# Editing a minibinder against an OM43 nucleotidyl transferase domain-containing protein

Our target was a nucleotidyl transferase domain-containing protein from the OM43 clade.

Target sequence: MKAMILSAGMGSRMGYLTKNTPKPLLKIGNQTLLEIQLNKLMQAGISQFLINVSYLGDKIIEFVSNKYKNSSNLKIQFSKEDHPLETAGGIVNALEFFDDNPFLVTNADIFTNFDYSLLVKQKLFDDVSAYLILVPNPEFKTVGDYGLEGNKLSFTKDFTYSGIGIYKKEMFQGFKKGEKIKLKSILDDYILNKKIDGSLYHGYWSDIGTAERLEFENKKNDYK

Starting binder sequence: MDEEEKQEYKWQLKLLKKAVEKGFESLTEKQQIMLSAFLRPYGGKYGGDDPEYLELLKKYKKQ

Predicted complex (target, then binder):
């Protein structure tokens, strides 16, 4: 299974922390957010990665290339975006990287105990186009992204999309490269037609979207 | 501000209000850490000149 790690965000909610450092290179303890995700995905058996970049993207490319230069079994490719294209725009822009197997997409800026090996060998039924991991809404969030009716995604917004999912390449065919495309704009028709499966992950998950959330994770990490 | 940022800002104001009315220790450990990070003197992209925030912050500092 090939994976894409979404690293093209501006990180504007991080304030001063992202003035000279791209958000994926911010740290929890001694590790960057990006290398935490890469290492977890590699431990799950993934060896072929696409990382999209935009804001301060050359710093991300340099870090990853230096950190993993001696890893002969890894294939890491980069997709440079002149400006952020949103999640679906980034996938479309790099669509030739993927094959006819489902591929994994995750955000660089999440911190979770989710076991990616549960997804790496996942096969989708012919009538299922994606499988998405939802989480309970964070305390600060009163309205989520989606709900579940059995194993099917719904529009009830009870839960938050974790940023972790498996997608079929066909969902992204026929779109123009280089344009901003929100994932929601593609997903909505598939959800309406009951073609998106999902599950609720009850374990630890956080999106590192603000300086406050990064500080919380670093203070929590001090407890070991 | 996007919609998630507005929700998080409103939530931080609720934490600050609870800390003013019932004391900082009325917050959970996670809430205490989140509020403390939000209130740092140089970090205030959110709530900088918002009158509700400034009034609550003034009351909070008196405790």
């Amino acid at each position: 299974m090939k994976a894409m790690i979404l690293s093209a965000g501006m990180g504007s909610r991080m304030g001063y922390l992202t003035k000279n450092t791209p958000k994926p290179l911010l740290k929890i303890g001694n590790q960057t957010l990006l290398e935490i995700q890469l290492n977890k995905l590699m431990q799950a058996g993934i060896s072929q990665f696409l990382i999209n970049v935009s804001y301060l993207g050359d710093k991300i490319i340099e870090f990853v290339s230096n950190k993993y230069k001696n890893s002969s079994n890894l294939k890491i490719q980069f997709s440079k975006e002149d400006h952020p294209l949103e999640t679906a725009g980034g996938i479309v822009n790099a669509l030739e990287f993927f094959d006819d197997n489902p591929f994994l997409v995750t955000n660089a800026d999440i911190f979770t105990n989710f076991d990616y090996s549960l997804l790496v060998k996942q096969k989708l039924f012919d009538d299922v186009s994606a499988y998405l991991i939802l989480v309970p809404n964070p305390e600060f969030k009163t309205v989520g992204d989606y709900g579940l009716e059995g194993n099917k995604l719904s529009f009830t917004k009870d839960f938050t999309y974790s940023g972790i999912g498996i997608y079929k390449k066909e969902m992204f065919q026929g779109f123009k490269k280089g344009e901003k495309i929100k994932l929601k704009s593609i997903l909505d028709d598939y959800i309406l037609n009951k073609k998106i499966d999902g599950s609720l992950y009850h374990g630890y998950w956080s999106d590192i979207g603000t300086a406050e959330r990064l500080e919380f994770e670093n203070k929590k990490n001090d407890y070991k | 501000m996007d919609e998630e940022e507005k929700q998080e800002y409103k939530w931080q104001l609720k934490l600050l209000k609870k800390a003013v009315e019932k004391g900082f220790e009325s917050l959970t450990e996670k809430q205490q850490i989140m509020l403390s990070a939000f209130l740092r003197p140089y970090g205030g992209k959110y709530g900088g000149d918002d009158p509700e925030y400034l009034e609550l912050l003034k009351k909070y500092k008196k405790q």

All structures and binding effects here were computed, and none was measured.

## Trial 1

Applied to the template, meaning the best design so far and here the starting binder, p.Glu4Gln/p.Arg40Leu was predicted to disfavor binding. These edits took a negative charge from the binder's first helix and a positive charge from its second. Neither design could be placed reliably on the target, so we had no contacts to explain the loss, and the template stayed.

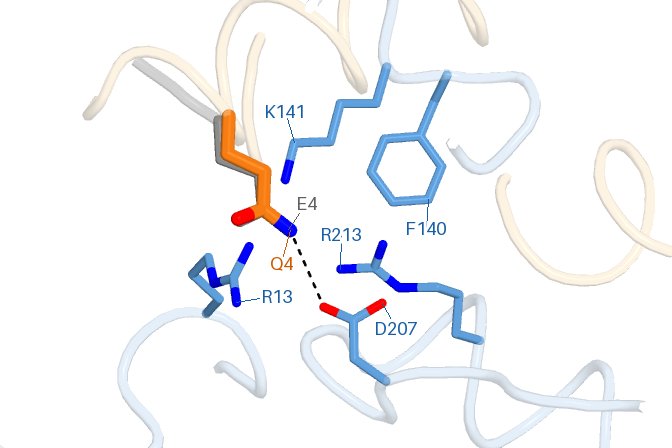
The p.Glu4Gln edit near target Arg13, Lys141 and Arg213, with the old side chain gray, the new one orange and target residues blue. The close-ups each come from a single predicted structure, whose polar contacts are dashed; the text counts only contacts that most of the models share.

## Trial 2

The pair p.Lys10Asn/p.Trp11Tyr was flagged for a predicted loss of affinity. In the first helix, a long positive side chain became a short amide, and its neighbor became a smaller, more polar aromatic. Lost nonpolar surface may have mattered, but the pose was uncertain, and both edits were dropped.

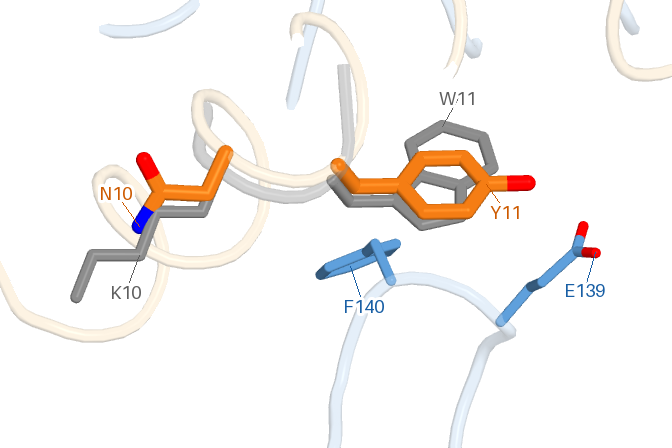
The p.Lys10Asn/p.Trp11Tyr edits with target Glu139 and Phe140.

## Trial 3

For binding to the target, p.Lys45Leu was predicted to be roughly neutral. Swapping a charge for a hydrophobic group late in the second helix left the pose unresolved. Perhaps the lysine contributed little, but with no clear gain the template kept it.

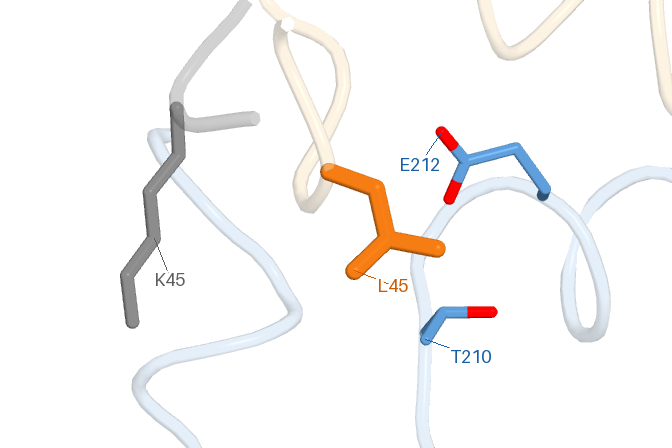
The p.Lys45Leu edit with target Thr210 and Glu212, the old binder overlaid on the new pose.

## Trial 4

On the template, p.Trp11Tyr/p.Lys45Phe/p.Lys61Glu disfavored modelled binding and was discarded. It shrank a ring in the first helix, added one in the second and reversed a charge in the third. Notice that binder Tyr11 had now appeared in two losing variants, although never alone and never with a dependable pose.

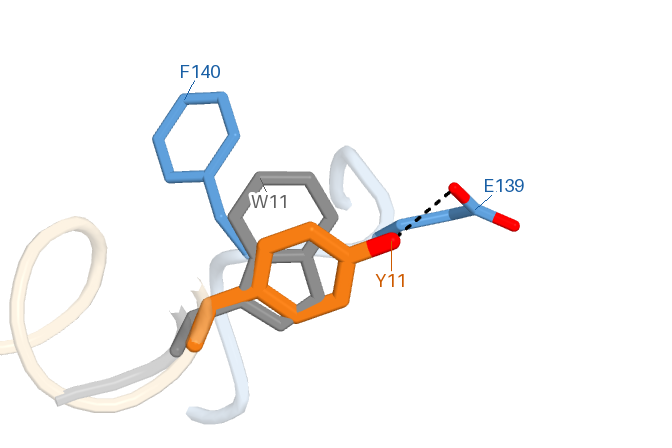
The p.Trp11Tyr edit beside target Glu139 and Phe140.

## Trial 5

The flag on p.Glu5Ala/p.Glu8Ile/p.Gln31Met was a computed drop in affinity. Two acids in the first helix and an amide in the second all became nonpolar. That could have removed useful salt bridges or hydrogen bonds, but the placement was too uncertain to tell. The polar residues stayed.

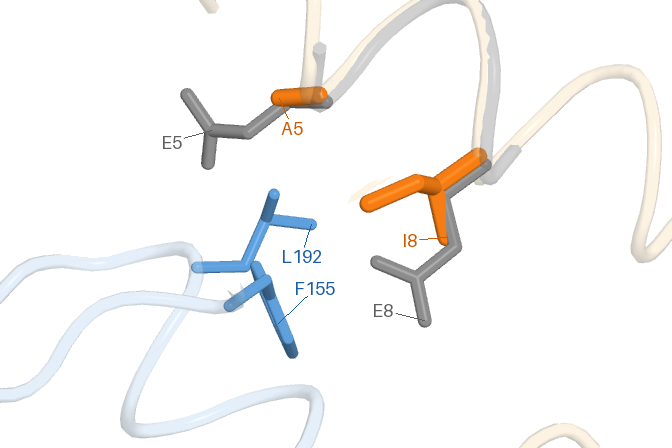
The p.Glu5Ala/p.Glu8Ile edits with target Phe155 and Leu192, the old binder superposed on the new pose.

## Trial 6

For predicted binding, p.Glu4Arg/p.Gln31Arg was detrimental. An extra arginine on each of the first two helices made the binder considerably more positive. Without a credible pose we could not distinguish repulsion from crowding, and neither edit was kept.

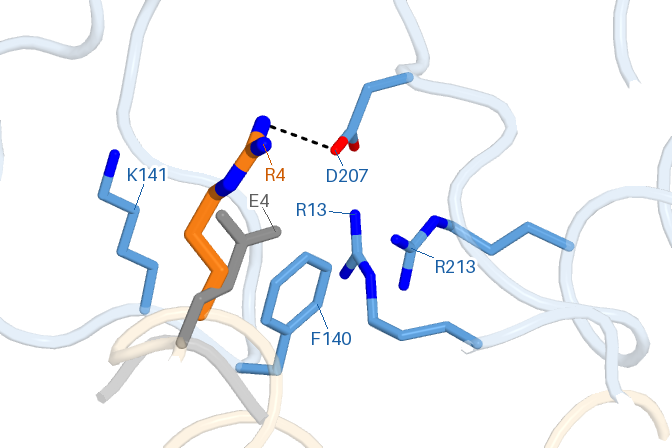
The p.Glu4Arg edit among target Arg13, Lys141, Asp207 and Arg213.

## Trial 7

Applied to the template, p.Glu29Asn/p.Met34His was expected to weaken binding and was set aside. The second helix lost an acid and traded a flexible, hydrophobic methionine for a polar ring. Histidine might have fitted less easily against the target, though the docking remained unsettled.

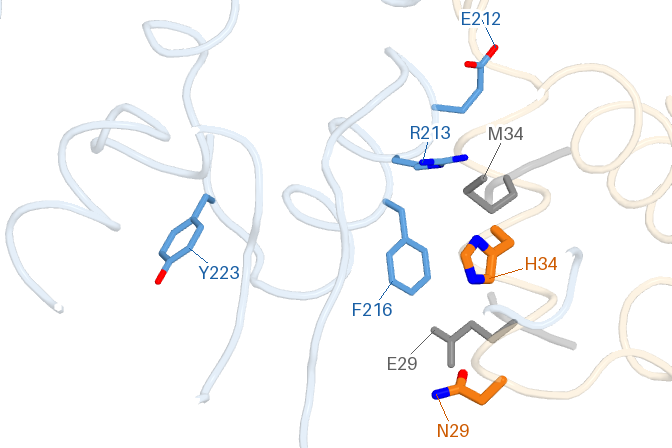
The p.Glu29Asn/p.Met34His edits with target Glu212, Arg213, Phe216 and Tyr223.

## Trial 8

The single edit p.Glu4Leu was flagged for lower predicted affinity. Here we could assign the loss to one position in the first helix, even without a trustworthy structure. Glutamine and arginine there had also appeared in losing variants, which suggested that the negative charge was useful. Binder Glu4 remained.

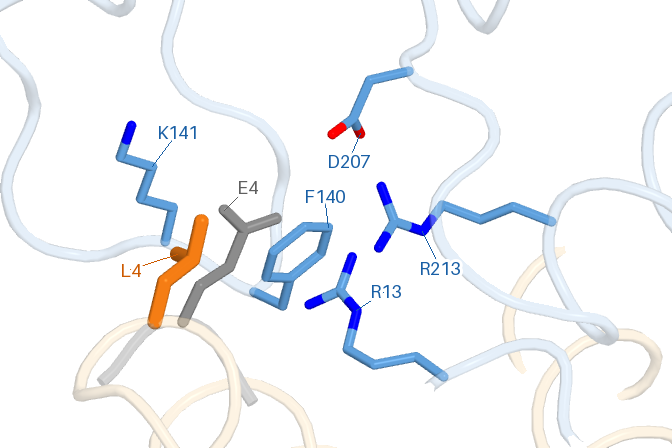
The p.Glu4Leu edit near target Arg13, Phe140, Lys141 and Arg213.

## Trial 9

For binding to the target, p.Glu8Ala/p.Glu29Asp/p.Phe38Leu was computed to be detrimental. Every side chain became smaller: the first helix lost an acid, while the second had an acid shortened and a ring removed. No firm pose showed which change mattered, and the template held.

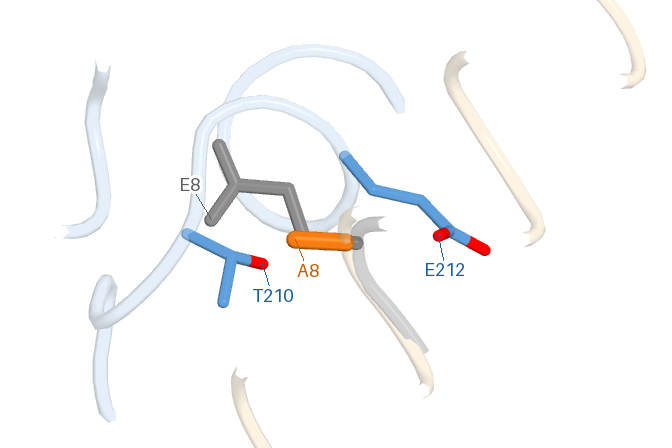
The p.Glu8Ala edit with target Thr210 and Glu212, the old binder aligned to the new pose.

## Trial 10

Made on the template, p.Glu8Tyr/p.Gln12Glu/p.Glu29Gln disfavored predicted binding and was rejected. In effect, a negative charge moved one turn along the first helix, and another vanished from the second. Replacing binder Glu8 had again accompanied a loss, but the companion edits and an uncertain pose left the cause open.

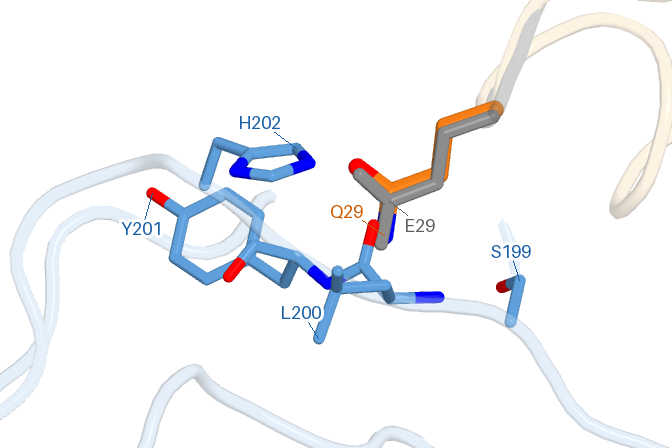
The p.Glu29Gln edit with target Ser199, Leu200, Tyr201 and His202, the old binder overlaid on the new pose.

## Trial 11

The prediction flagged p.Glu4Tyr/p.Glu8Tyr/p.Trp11Phe for an affinity loss. Along one face of the first helix, two acids became aromatic and the tryptophan lost its hydrogen-bonding ring nitrogen. The binder still found no convincing position on the target, and the starting sequence remained our template.

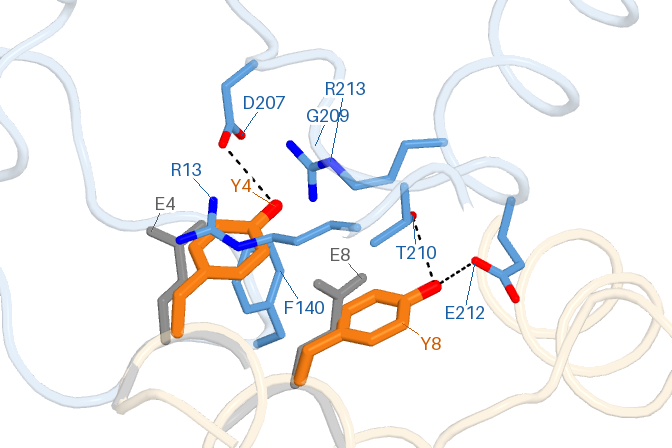
The p.Glu4Tyr/p.Glu8Tyr edits with target Arg13, Phe140, Glu212 and Arg213.

## Trial 12

For binding to the target, p.Phe38Trp was predicted to be beneficial, and it gave us a new template. With phenylalanine at this second-helix position, the complex had been poorly defined. Now there was an interpretable pose, in which binder Trp38 rested against Glu212 on a target helix.

Why would a large ring suit a glutamate? Glutamate has a short hydrocarbon stem beneath its charge, and the broader indole plausibly covered it better. Whatever the mechanism, this edit came alone and earned the credit.

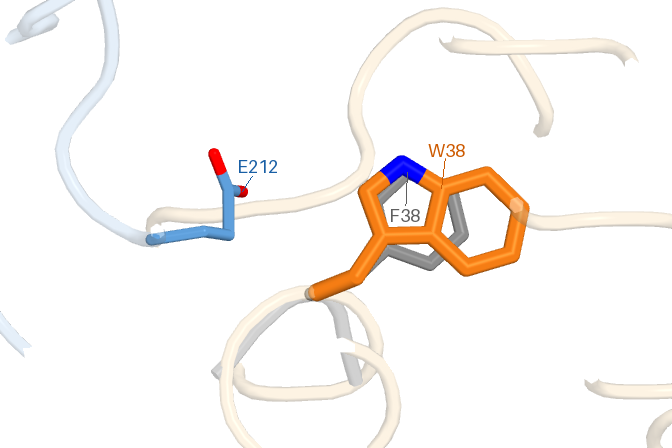
The p.Phe38Trp edit beside target Glu212.

## Trial 13

Applied to the template, p.Lys30Tyr/p.Pro41Tyr strongly favored predicted binding, and both edits were carried forward. In the second helix, binder Lys30 had leaned on target Phe216, and Tyr30 kept that contact while also reaching target Glu139. Binder Pro41 had made no consistent contact, whereas Tyr41 settled against target Tyr16 and Ala211. The rings probably extended the packing surface, and removing proline may have steadied the helix, but we could not divide the gain between the edits.

The first helix changed partners too. Binder Glu4 lost its salt bridges to target Arg13 and Arg213 and its packing against Phe140. Meanwhile, binder Glu5 and Glu8 gained salt bridges to target Arg13, and binder Trp11 gained a hydrogen bond to the backbone of target Glu139. So edits on one helix had altered how another met the target.

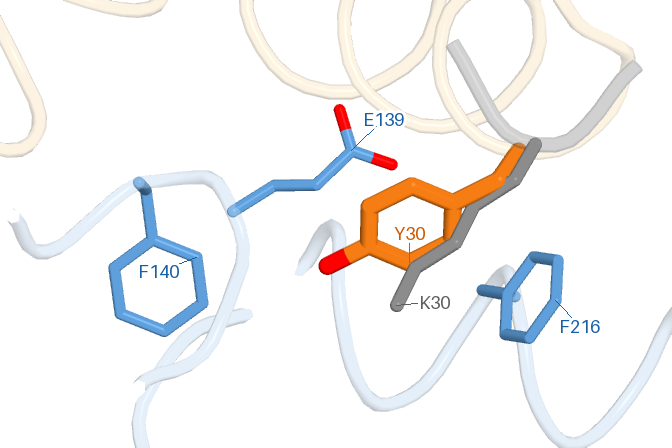
The p.Lys30Tyr edit with target Glu139, Phe140 and Phe216.

## Trial 14

The flag on p.Glu4Arg/p.Gln7Phe/p.Tyr46Arg was a large predicted loss of affinity, so the template stayed. Binder Glu4 had sat near the like charge of target Asp207, and binder Tyr46 had only grazed target Arg13. Binder Gln7 had been much busier, lying against Lys141 in a target loop and hydrogen bonding to the Thr142 side chain and the backbone of Thr142 and Val143.

After the edits, the pose was no longer reliable. A phenylalanine side chain cannot make those hydrogen bonds, which made it a natural suspect, although the new arginines could also have been repelled by the target's nearby positive residues.

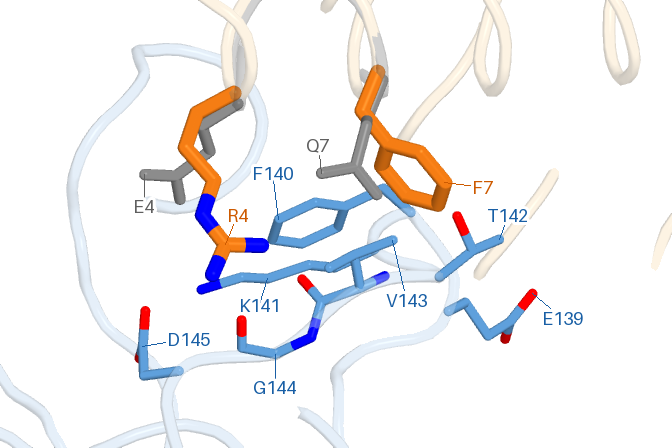
The p.Glu4Arg/p.Gln7Phe edits with target Glu139 through Asp145, the variant superposed on the earlier design's pose.

## Trial 15

For modelled binding, p.Glu5Arg/p.Gln31Asp/p.Ala37Asn was severely detrimental, and none of it was kept. In the template, binder Glu5 had formed a salt bridge with target Arg13, binder Gln31 had hydrogen bonded to target Glu139, and binder Ala37 had nestled against target Glu212 and Glu215.

The variant could not be placed with confidence, and each edit offered a possible reason. Arg5 would have faced another positive charge, Asp31 another negative one, and Asn37 would have needed more room than alanine. This trial did not separate them.

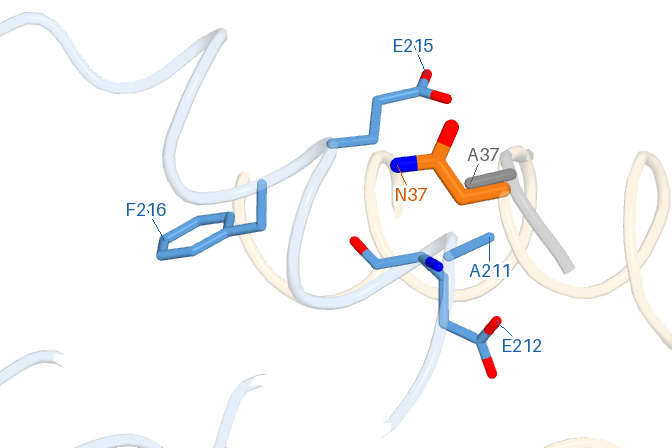
The p.Ala37Asn edit with target Ala211, Glu212, Glu215 and Phe216, the variant overlaid on the earlier design's pose.

## Trial 16

Applied to the template, p.Lys45Phe was essentially neutral for predicted binding. Binder Lys45 had lain against target Arg13 and hydrogen bonded to its backbone, at the price of bringing positive charges together. Phe45 made no persistent contact. Lost contact and relieved repulsion may have cancelled, or the position may have mattered little, as the earlier leucine also suggested. Lysine stayed.

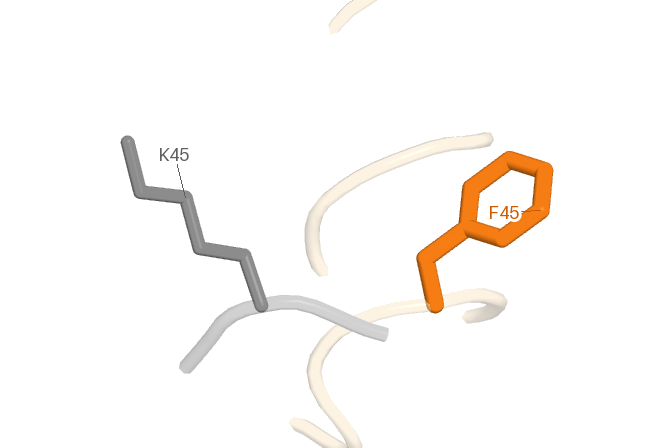
The p.Lys45Phe edit, with the old binder aligned to the new pose and no target residue near enough to draw.

## Trial 17

The combination p.Gln12Phe/p.Tyr42Asn/p.Leu54Ile was flagged for a predicted affinity gain and became the template. In the first helix, binder Gln12 had only brushed target Glu212, whereas Phe12 packed against it. In the second, Tyr42 had lacked a stable contact, and the shorter Asn42 hydrogen bonded to that same glutamate. Position 54, in the third helix, had no lasting target contact before or after.

A reasonable reading was that target Glu212 gained both nonpolar cover and a polar partner, though no edit was tested alone.

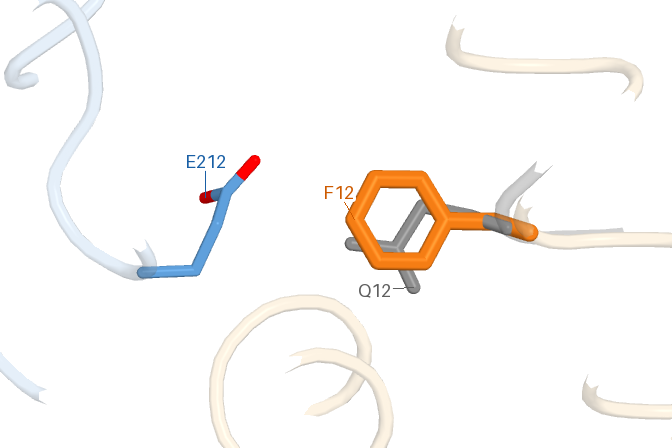
The p.Gln12Phe edit beside target Glu212.

## What this target favored in a binder

The best design overall carried p.Gln12Phe/p.Lys30Tyr/p.Phe38Trp/p.Pro41Tyr/p.Tyr42Asn/p.Leu54Ile. Its interface was confidently modelled, and its predicted binding was far better than at the start.

Final binder sequence: MDEEEKQEYKWFLKLLKKAVEKGFESLTEYQQIMLSAWLRYNGGKYGGDDPEYIELLKKYKKQ

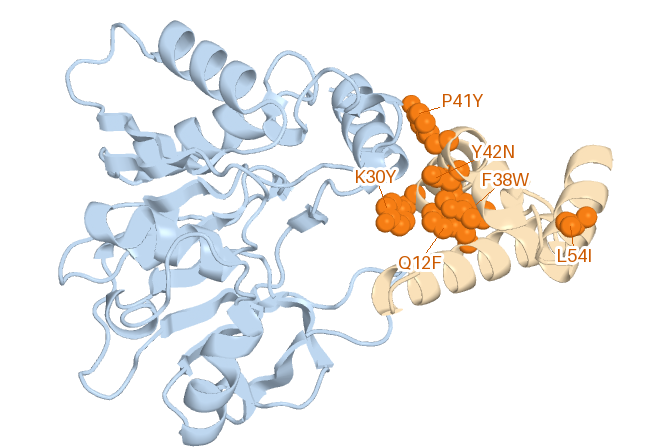
The whole final complex, with the target pale blue, the binder pale orange and side chains that differ from the start as orange spheres.

So what did the predictions favor? On the binder's first helix, they favored acids and hydrogen-bonding groups. Glu4 paired with target Lys141, Glu5 with target Arg13, and Glu8 with target Arg13 and Arg213. The amide of binder Gln7 and the indole of Trp11 engaged the backbone of the target loop from Glu139 to Val143.

Around target Glu212, they favored aromatics at binder positions 12 and 38, a small residue at 37 and a short hydrogen-bond donor at 42, with Trp38 the only gain shown in isolation. Binder Tyr30 and Tyr41 extended the packing, Ile33 and Met34 lay along the target helix, and binder Gln31 and Arg40 supplied polar partners for target Glu139 and Glu215, respectively.

The warnings came mostly from combined edits, so they were less certain. The predictions argued against removing or reversing the acids at binder positions 4, 5 and 8, shrinking Trp11, replacing Gln7 with a nonpolar ring, putting an acid at 31, or placing polar groups at 34 and 37. They favored keeping that polar network and building aromatic packing around it.